Biochemist: The target is a DUF6953 family protein from Pseudomonadota: MKATASDAAAWMKNFIESNAILYQEVAVGEIIRQFGDHLSTVNSNGNLAISAAVLKVFNTITGNDVVWVRSERMWRKRQPYDSPGRQQP

The starting nanobody, numbered sequentially along its chain, is: QVQLQESGGGLVQAGGSLRLSCAGSGRLSDYEFVAWFRQAPGKEREFVSSIYFDNGLTVYRDSVKGRFTIARDNAANAVYLQMNSLKPEDTAVYYCAAYDRPSNKLYWGQGTQVTVSS

A model of the two together, with the target as the first chain:
């Protein structure tokens, strides 16, 4: 039975809870290794990326509590200094 | 729980090279991966490179691909980061970390300073 998008998303959330920060490069590598390459995709730049299905669940279960920091390509918990919304510069 | 110590940092001119070492108090091959991160003053810590011990898979941040090489040495119980063609923007404290999958925890070293002068 193949691992689901929910399994990978839960791992991502738990990783952030344990380690504070989750870099996209770490996440995609671990998702492929722990859950399988069916939960990965190739983005427009030709690089491995986390599947949209995983990100959809991840965004849902973390809500506004987790932000994406574009400049560092990583997720972390929201801080008082963050702008509204999930995306930060 | 492993204790990690980085070494090999220092001051180097742009275009130069440095080799960082990450040594562990316990067997690094018992961990899922070892990775290098860096943090420049006033910036958040960023991923640099990682290596998986079972199959040797390596991952690199795009900005260091072709310039940096991560390698493992199981006999020496160490992971290395060979940094070539260094640029001033590579100036940072470099940290190694080992990921323990059962505990879902990264264990961090104390960091080594790399300073690249123009």
């Amino acid at each position: 039975m193949k691992a689901t998008a929910s399994d990978a998303a839960a791992w991502m959330k738990n990783f952030i809870e344990s380690n504070a920060i989750l870099y996209q490069e770490v996440a995609v590598g671990e998702i492929i290794r722990q859950f399988g390459d069916h939960l990965s995709t190739v983005n427009s730049n030709g690089n491995l990326a986390i599947s949209a299905a995983v990100l959809k669940v991840f965004n849902t279960i973390t809500g506004n509590d987790v932000v994406w920091v574009r400049s560092e390509r990583m997720w972390r918990k929201r801080q008082p200094y963050d702008s509204p919304g999930r995306q930060q510069p | 729980q492993v204790q990690l110590q980085e070494s090999g940092g220092g001051l180097v001119q742009a275009g130069g090279s440095l080799r960082l070492s990450c040594a562990g108090s316990g067997r690094l091959s018992d961990y899922e991966f070892v990775a290098w991160f860096r943090q420049a003053p006033g910036k958040e810590r960023e991923f640099v490179s990682s290596i998986y011990f079972d199959n040797g898979l390596t991952v690199y941040r795009d900005s260091v691909k072709g310039r940096f090489t991560i390698a493992r040495d199981n006999a020496a119980n160490a992971v290395y980061l060979q940094m070539n063609s260094l640029k001033p923007e590579d100036t940072a404290v470099y940290y190694c970390a080992a990921y323990d999958r059962p505990s879902n925890k990264l264990y961090w070293g104390q960091g080594t300073q790399v300073t690249v002068s123009s």

Structural biologist: All structures and binding effects here are model predictions, so experiments might show something different.

Biochemist: Briefly, Y52M with D54G, and predicted binding?

Structural biologist: Greatly impaired. In CDR2, Y52 hydrogen-bonds to target E30 and leans on target R33, which forms a salt bridge with binder D54. With both replaced, the model finds no reliable placement for the nanobody. Either loss could be responsible.

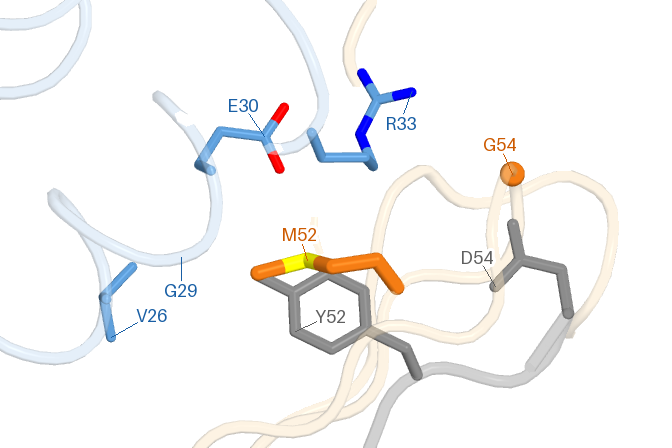
Y52M and D54G near target V26, G29, E30 and R33, with old side chains gray, new ones orange and target residues blue. Only one of the repeated predictions is pictured each time, with dashes for its possible hydrogen bonds; some don't hold up in repeat predictions, and the text doesn't count them.

Biochemist: In the model, does T58I tighten or loosen the complex?

Structural biologist: Neither, to speak of. Neither threonine nor isoleucine at this CDR2 position keeps contact with the target, so the starting design remains the running best.

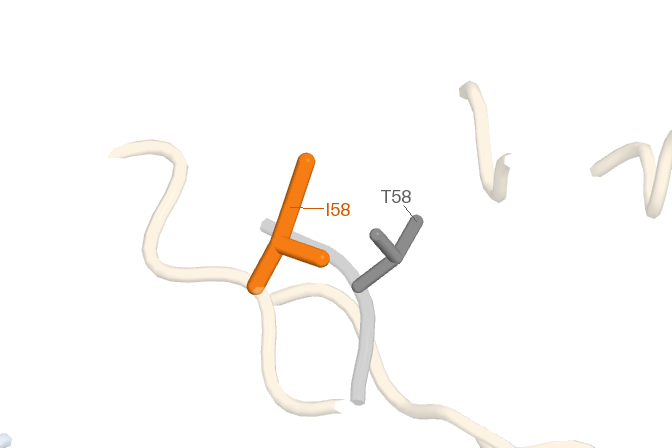
T58I, with no target residue near enough to draw.

Biochemist: Could you check whether E32S with V59S gives the target a stronger partner?

Structural biologist: Yes, a stronger one by prediction, and it becomes the running best. In CDR1, E32 pairs with target R33 but sits near the like-charged target E30. Serine swaps that repulsion for a hydrogen bond to E30. In CDR2, S59 only grazes target E25, where valine fits against it. The serine at 32 seems the likelier help, though the mutations arrive together.

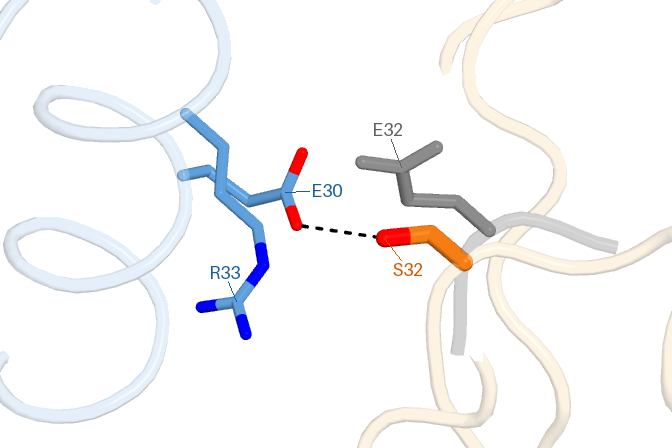
E32S beside target E30 and R33.

Biochemist: Is S32R likely to hurt the interaction?

Structural biologist: Yes, it is predicted to hurt badly. Arginine makes a salt bridge with target E30, but binder R101 loses its own bridge to that residue, and binder Y52 fits against it less closely. A long, charged side chain here probably crowds its neighbours.

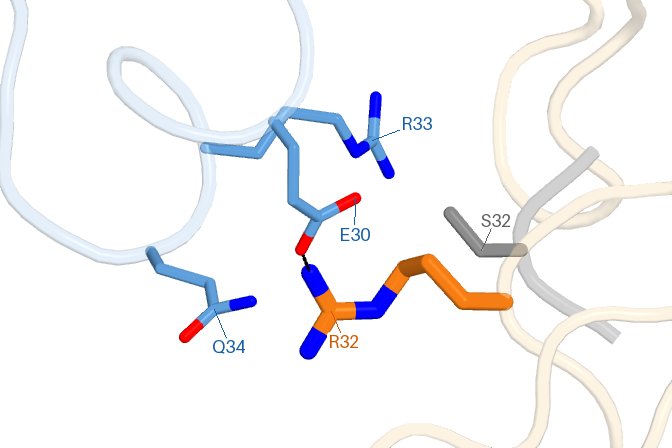
S32R beside target E30, R33 and Q34.

Biochemist: Does the Y99H, N104V variant show enhanced affinity over the running best?

Structural biologist: No, predicted affinity is diminished. These CDR3 residues both hydrogen-bond to target W11. Histidine still lies against target F15 and E30, and valine against W11 and F15, but neither keeps the bond to W11. Nonpolar contact may be a poor substitute.

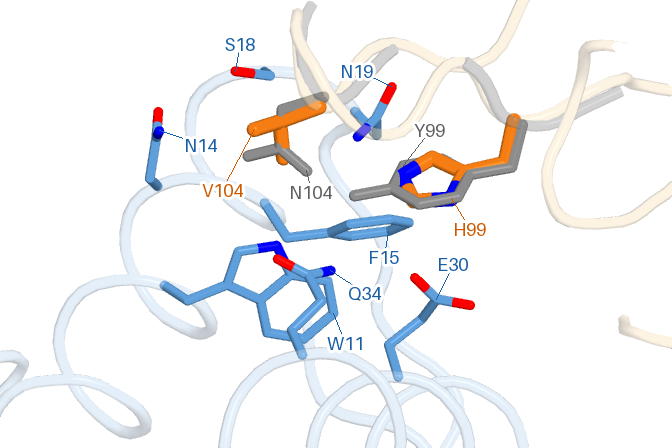
Y99H and N104V among target W11, N14, F15, S18, N19, E30 and Q34.

Biochemist: Briefly, R101Y with N104S, and binding?

Structural biologist: Impaired, in the model. In CDR3, tyrosine gives up arginine's salt bridge to target E30 and rests against target W11 and Q34. Serine hydrogen-bonds to target N14 but loses asparagine's contacts with W11 and F15. This trial cannot separate their effects.

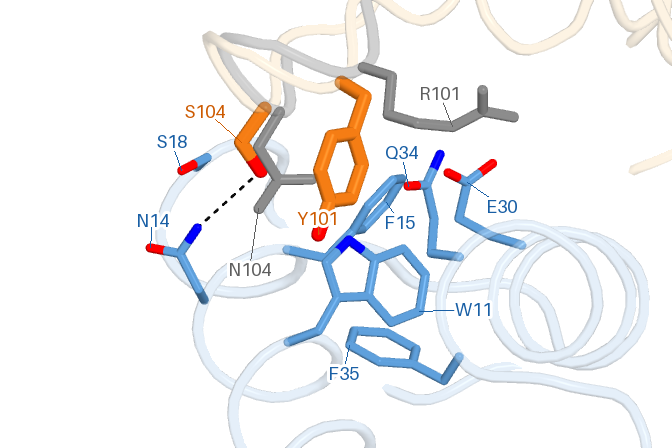
R101Y and N104S among target W11, N14, F15, S18, E30, Q34 and F35.

Biochemist: Do Y52T and L57I tighten or loosen the modelled complex?

Structural biologist: They loosen it greatly. Threonine loses tyrosine's hold on target E30 and R33, presumably being too short. L57, also in CDR2, merely brushes R33, and isoleucine makes no lasting contact. I suspect the missing ring, but that change is not isolated.

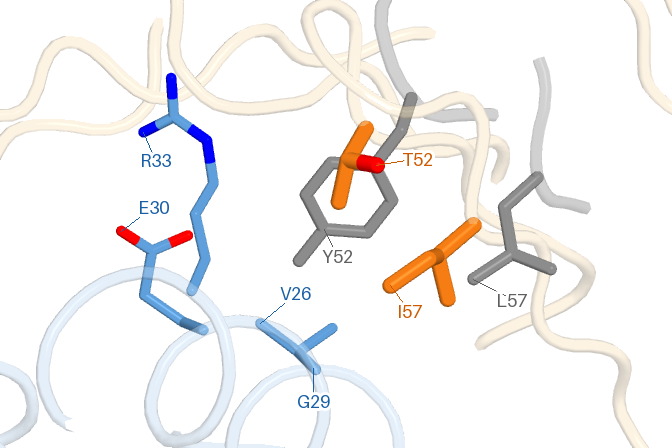
Y52T and L57I near target V26, G29, E30 and R33.

Biochemist: Would Y52L with R101G give the target a stronger partner?

Structural biologist: No, a weaker one is predicted. Both positions let go of target E30 and R33. The nanobody shifts, with L52 settling against target E25 and framework F47 leaving target Y23. Those lost contacts may help set its orientation.

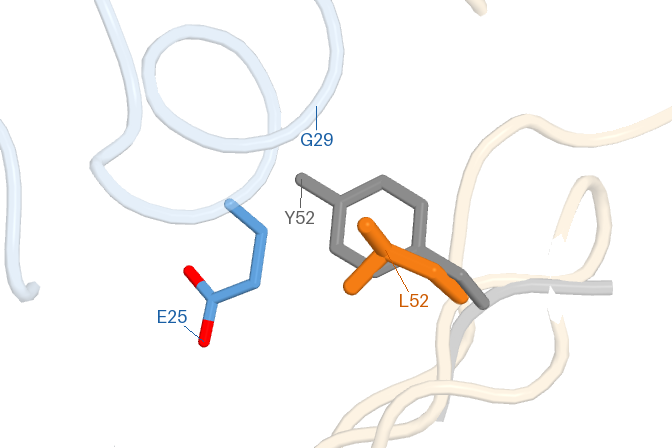
Y52L near target E25 and G29, with the old binder laid onto the new pose.

Biochemist: Could you tell me whether N104V with L106S is likely to hurt?

Structural biologist: Yes, severely, according to the model, which cannot place the nanobody convincingly. Both original CDR3 residues cover target F15 and hydrogen-bond through their backbones to target N19. V104 docks in the earlier trial with Y99H, which hints that the greasy L106 matters.

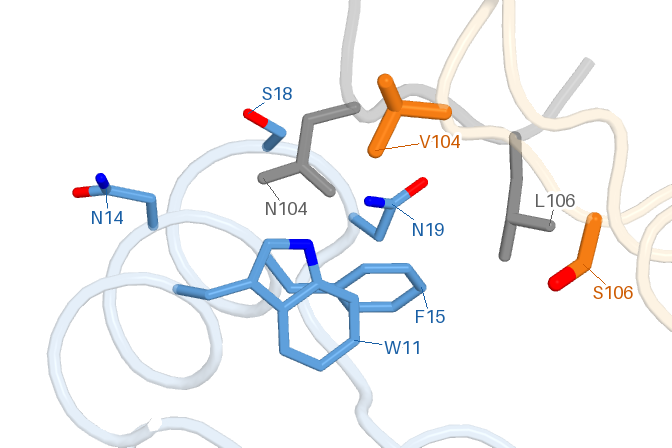
N104V and L106S near target W11, N14, F15, S18 and N19.

Biochemist: Does the Y52W variant show enhanced affinity?

Structural biologist: Yes, predicted affinity is enhanced, and it is carried forward. Tryptophan keeps the hydrogen bond to target E30 and the contact with R33, while spreading over target V26 and G29. Glycine has no side chain, so it probably leaves room on that helix for a broad ring.

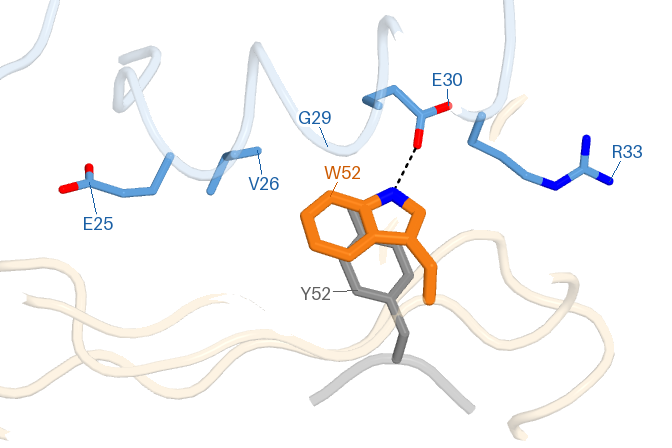
Y52W beside target E25, V26, G29, E30 and R33.

Biochemist: Briefly, R101Y alone, and binding?

Structural biologist: Improved, the model says, making a new running best. The salt bridge to target E30 goes, but so does the repulsion from target R33. Tyrosine nestles against target W11 and Q34, while binder S32 gains a hydrogen bond to R33. The earlier loss with R101Y may therefore reflect N104S, or the absence of W52.

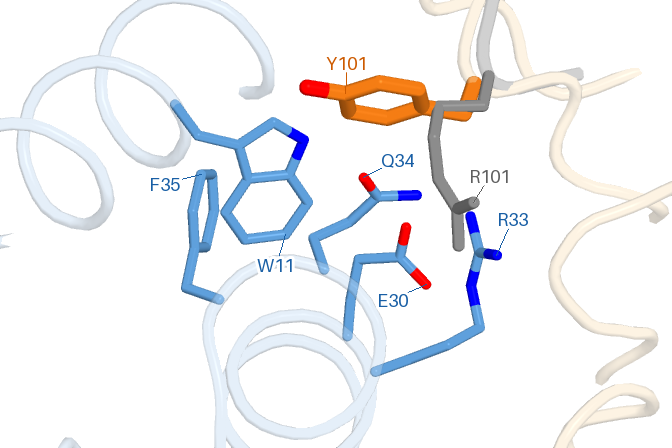
R101Y among target W11, E30, R33, Q34 and F35.

Biochemist: Do D54P and L57F tighten or loosen the computed complex?

Structural biologist: They loosen it sharply. Proline loses aspartate's salt bridge to target R33 and may also distort CDR2. Phenylalanine keeps leucine's contact with target G29 and reaches target L48, while framework K65 loses its hydrogen bond to target N47. The broken bridge is a plausible cause, though unproven.

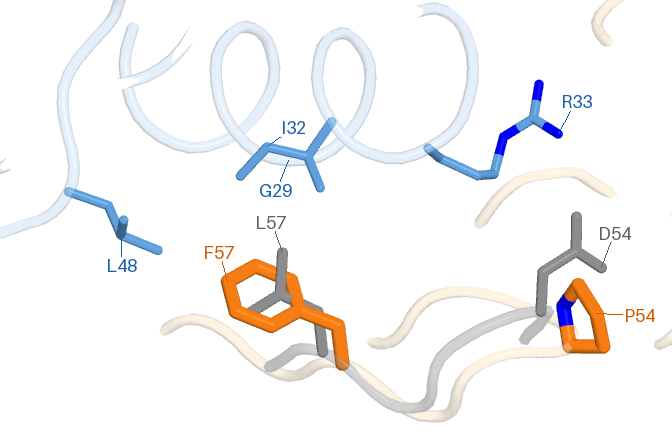
D54P and L57F near target G29, I32, R33 and L48.

Biochemist: Could you check whether S32E gives the target a stronger partner?

Structural biologist: No, a far weaker one in the prediction. Serine hydrogen-bonds to target E30 and R33, whereas glutamate merely rests against R33. As with arginine, a long, charged side chain seems ill suited here.

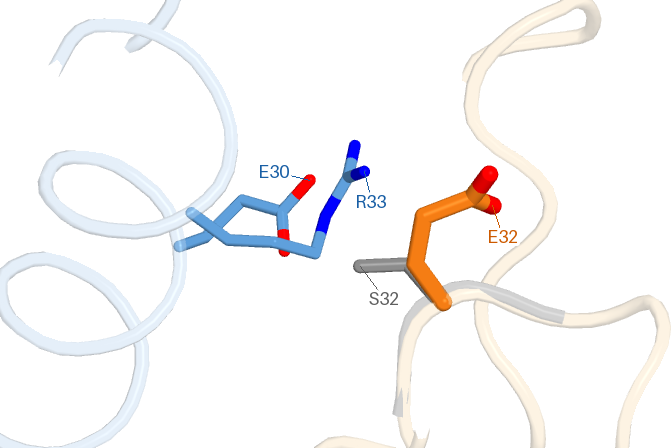
S32E beside target E30 and R33.

Biochemist: Is S59V with Y101L likely to hurt the interaction?

Structural biologist: No, the pair is expected to help, and it joins the running best. Valine restores the snug contact with target E25. Leucine leaves target W11 but stays against Q34, and binder F33 gains contact with target E30. Neither mutation can take sole credit.

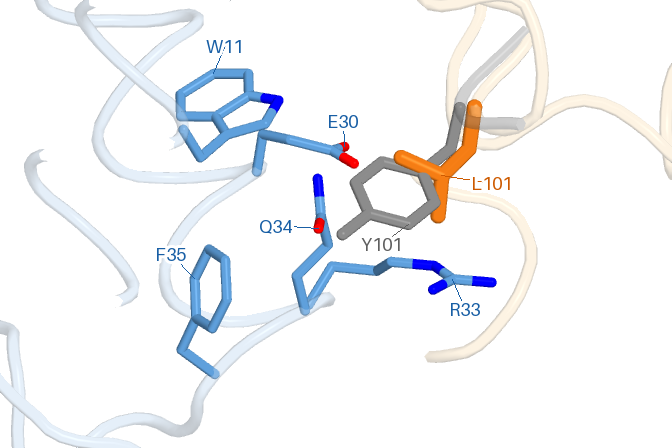
Y101L among target W11, E30, R33, Q34 and F35.

Biochemist: Does the F33K variant show enhanced affinity?

Structural biologist: No, predicted affinity is greatly diminished, and no trustworthy binding arrangement emerges. This CDR1 phenylalanine covers target V26 and E30. Lysine could in principle pair with E30, but probably cannot replace a flat, hydrophobic ring.

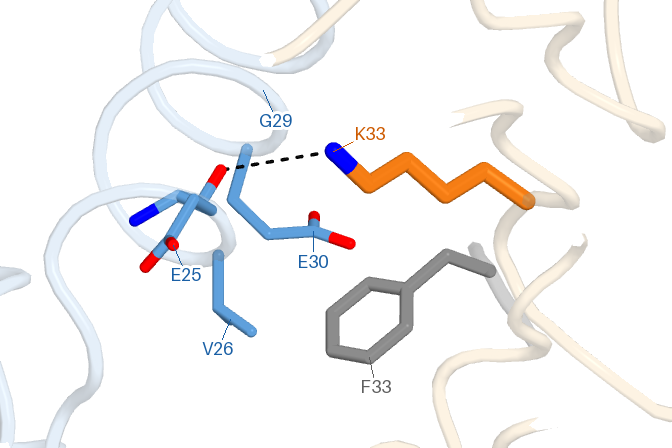
F33K near target E25, V26, G29 and E30.

Biochemist: Briefly, L101V, and predicted binding?

Structural biologist: Essentially no effect, so leucine stays. It sits against target Q34, whereas the shorter valine only skims target E30, R33 and Q34. Close contact here appears dispensable.

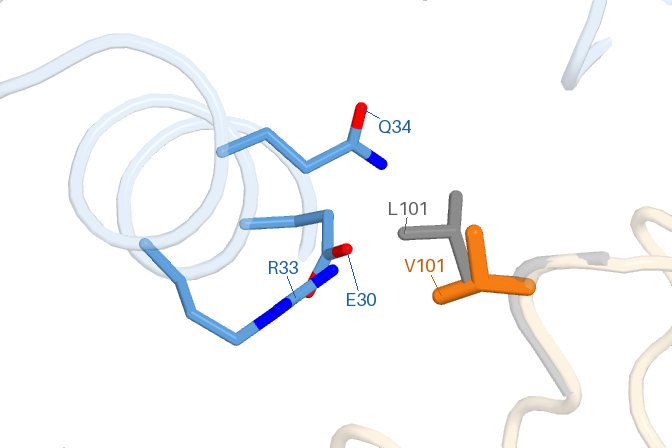
L101V near target E30, R33 and Q34.

Biochemist: In the model, does W52Y tighten or loosen the complex?

Structural biologist: It loosens it greatly. Tyrosine hydrogen-bonds to the target backbone at V26 and E30 and still meets G29 and R33, but no longer lies over V26. Less coverage may contribute, though the contacts hardly explain so large a drop.

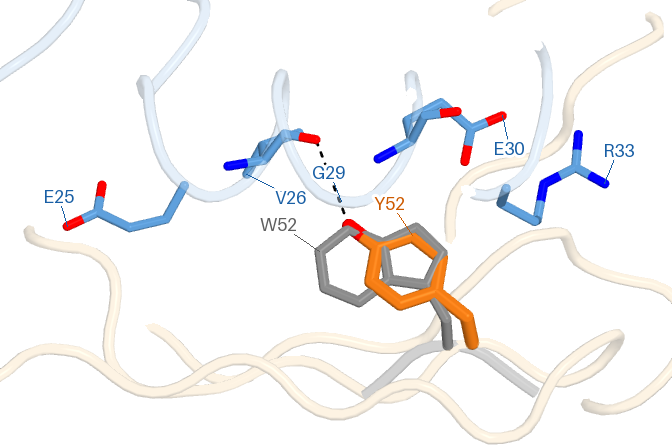
W52Y beside target E25, V26, G29, E30 and R33.

Biochemist: Which design is best overall?

Structural biologist: The one carrying E32S, Y52W and R101L, with V59 restored. It is predicted to bind far better than the start, with a confidently modelled interface: QVQLQESGGGLVQAGGSLRLSCAGSGRLSDYSFVAWFRQAPGKEREFVSSIWFDNGLTVYRDSVKGRFTIARDNAANAVYLQMNSLKPEDTAVYYCAAYDLPSNKLYWGQGTQVTVSS

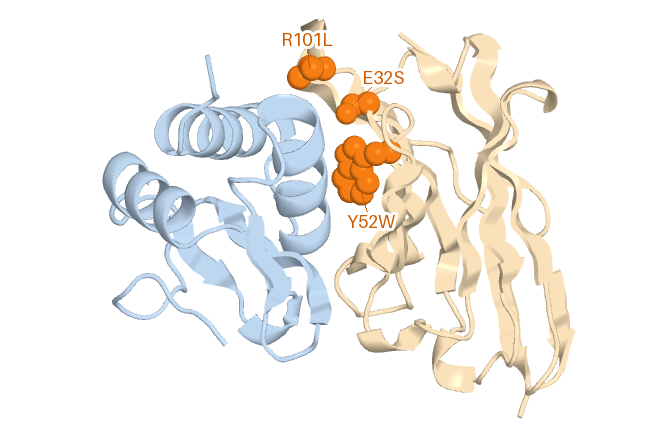
The whole final complex, with the target pale blue, the binder pale orange and side chains that differ from the start as orange spheres.

Biochemist: What does this target want from a binder?

Structural biologist: The predictions favor broad aromatic rings over the target helix bearing V26, G29, E30 and R33, with tryptophan at binder position 52 and phenylalanine at 33. Nearby, they favor a small serine at 32, hydrogen-bonding to E30, and an uncharged residue at 101, by target Q34.

With less certainty, since these change only in pairs, they favor binder D54 opposite target R33, binder V59 against target E25, and binder Y99, N104 and L106 along the target's W11-to-N19 stretch, combining hydrogen bonds with hydrophobic cover for F15. Framework F37, R45 and F47 meet target Y23, but go untested.

They argue against long, charged side chains at 32, lysine at 33 and smaller residues at 52. With target E30 and R33 so close together, a charge that attracts one can repel the other, so a salt bridge alone does not promise better predicted binding.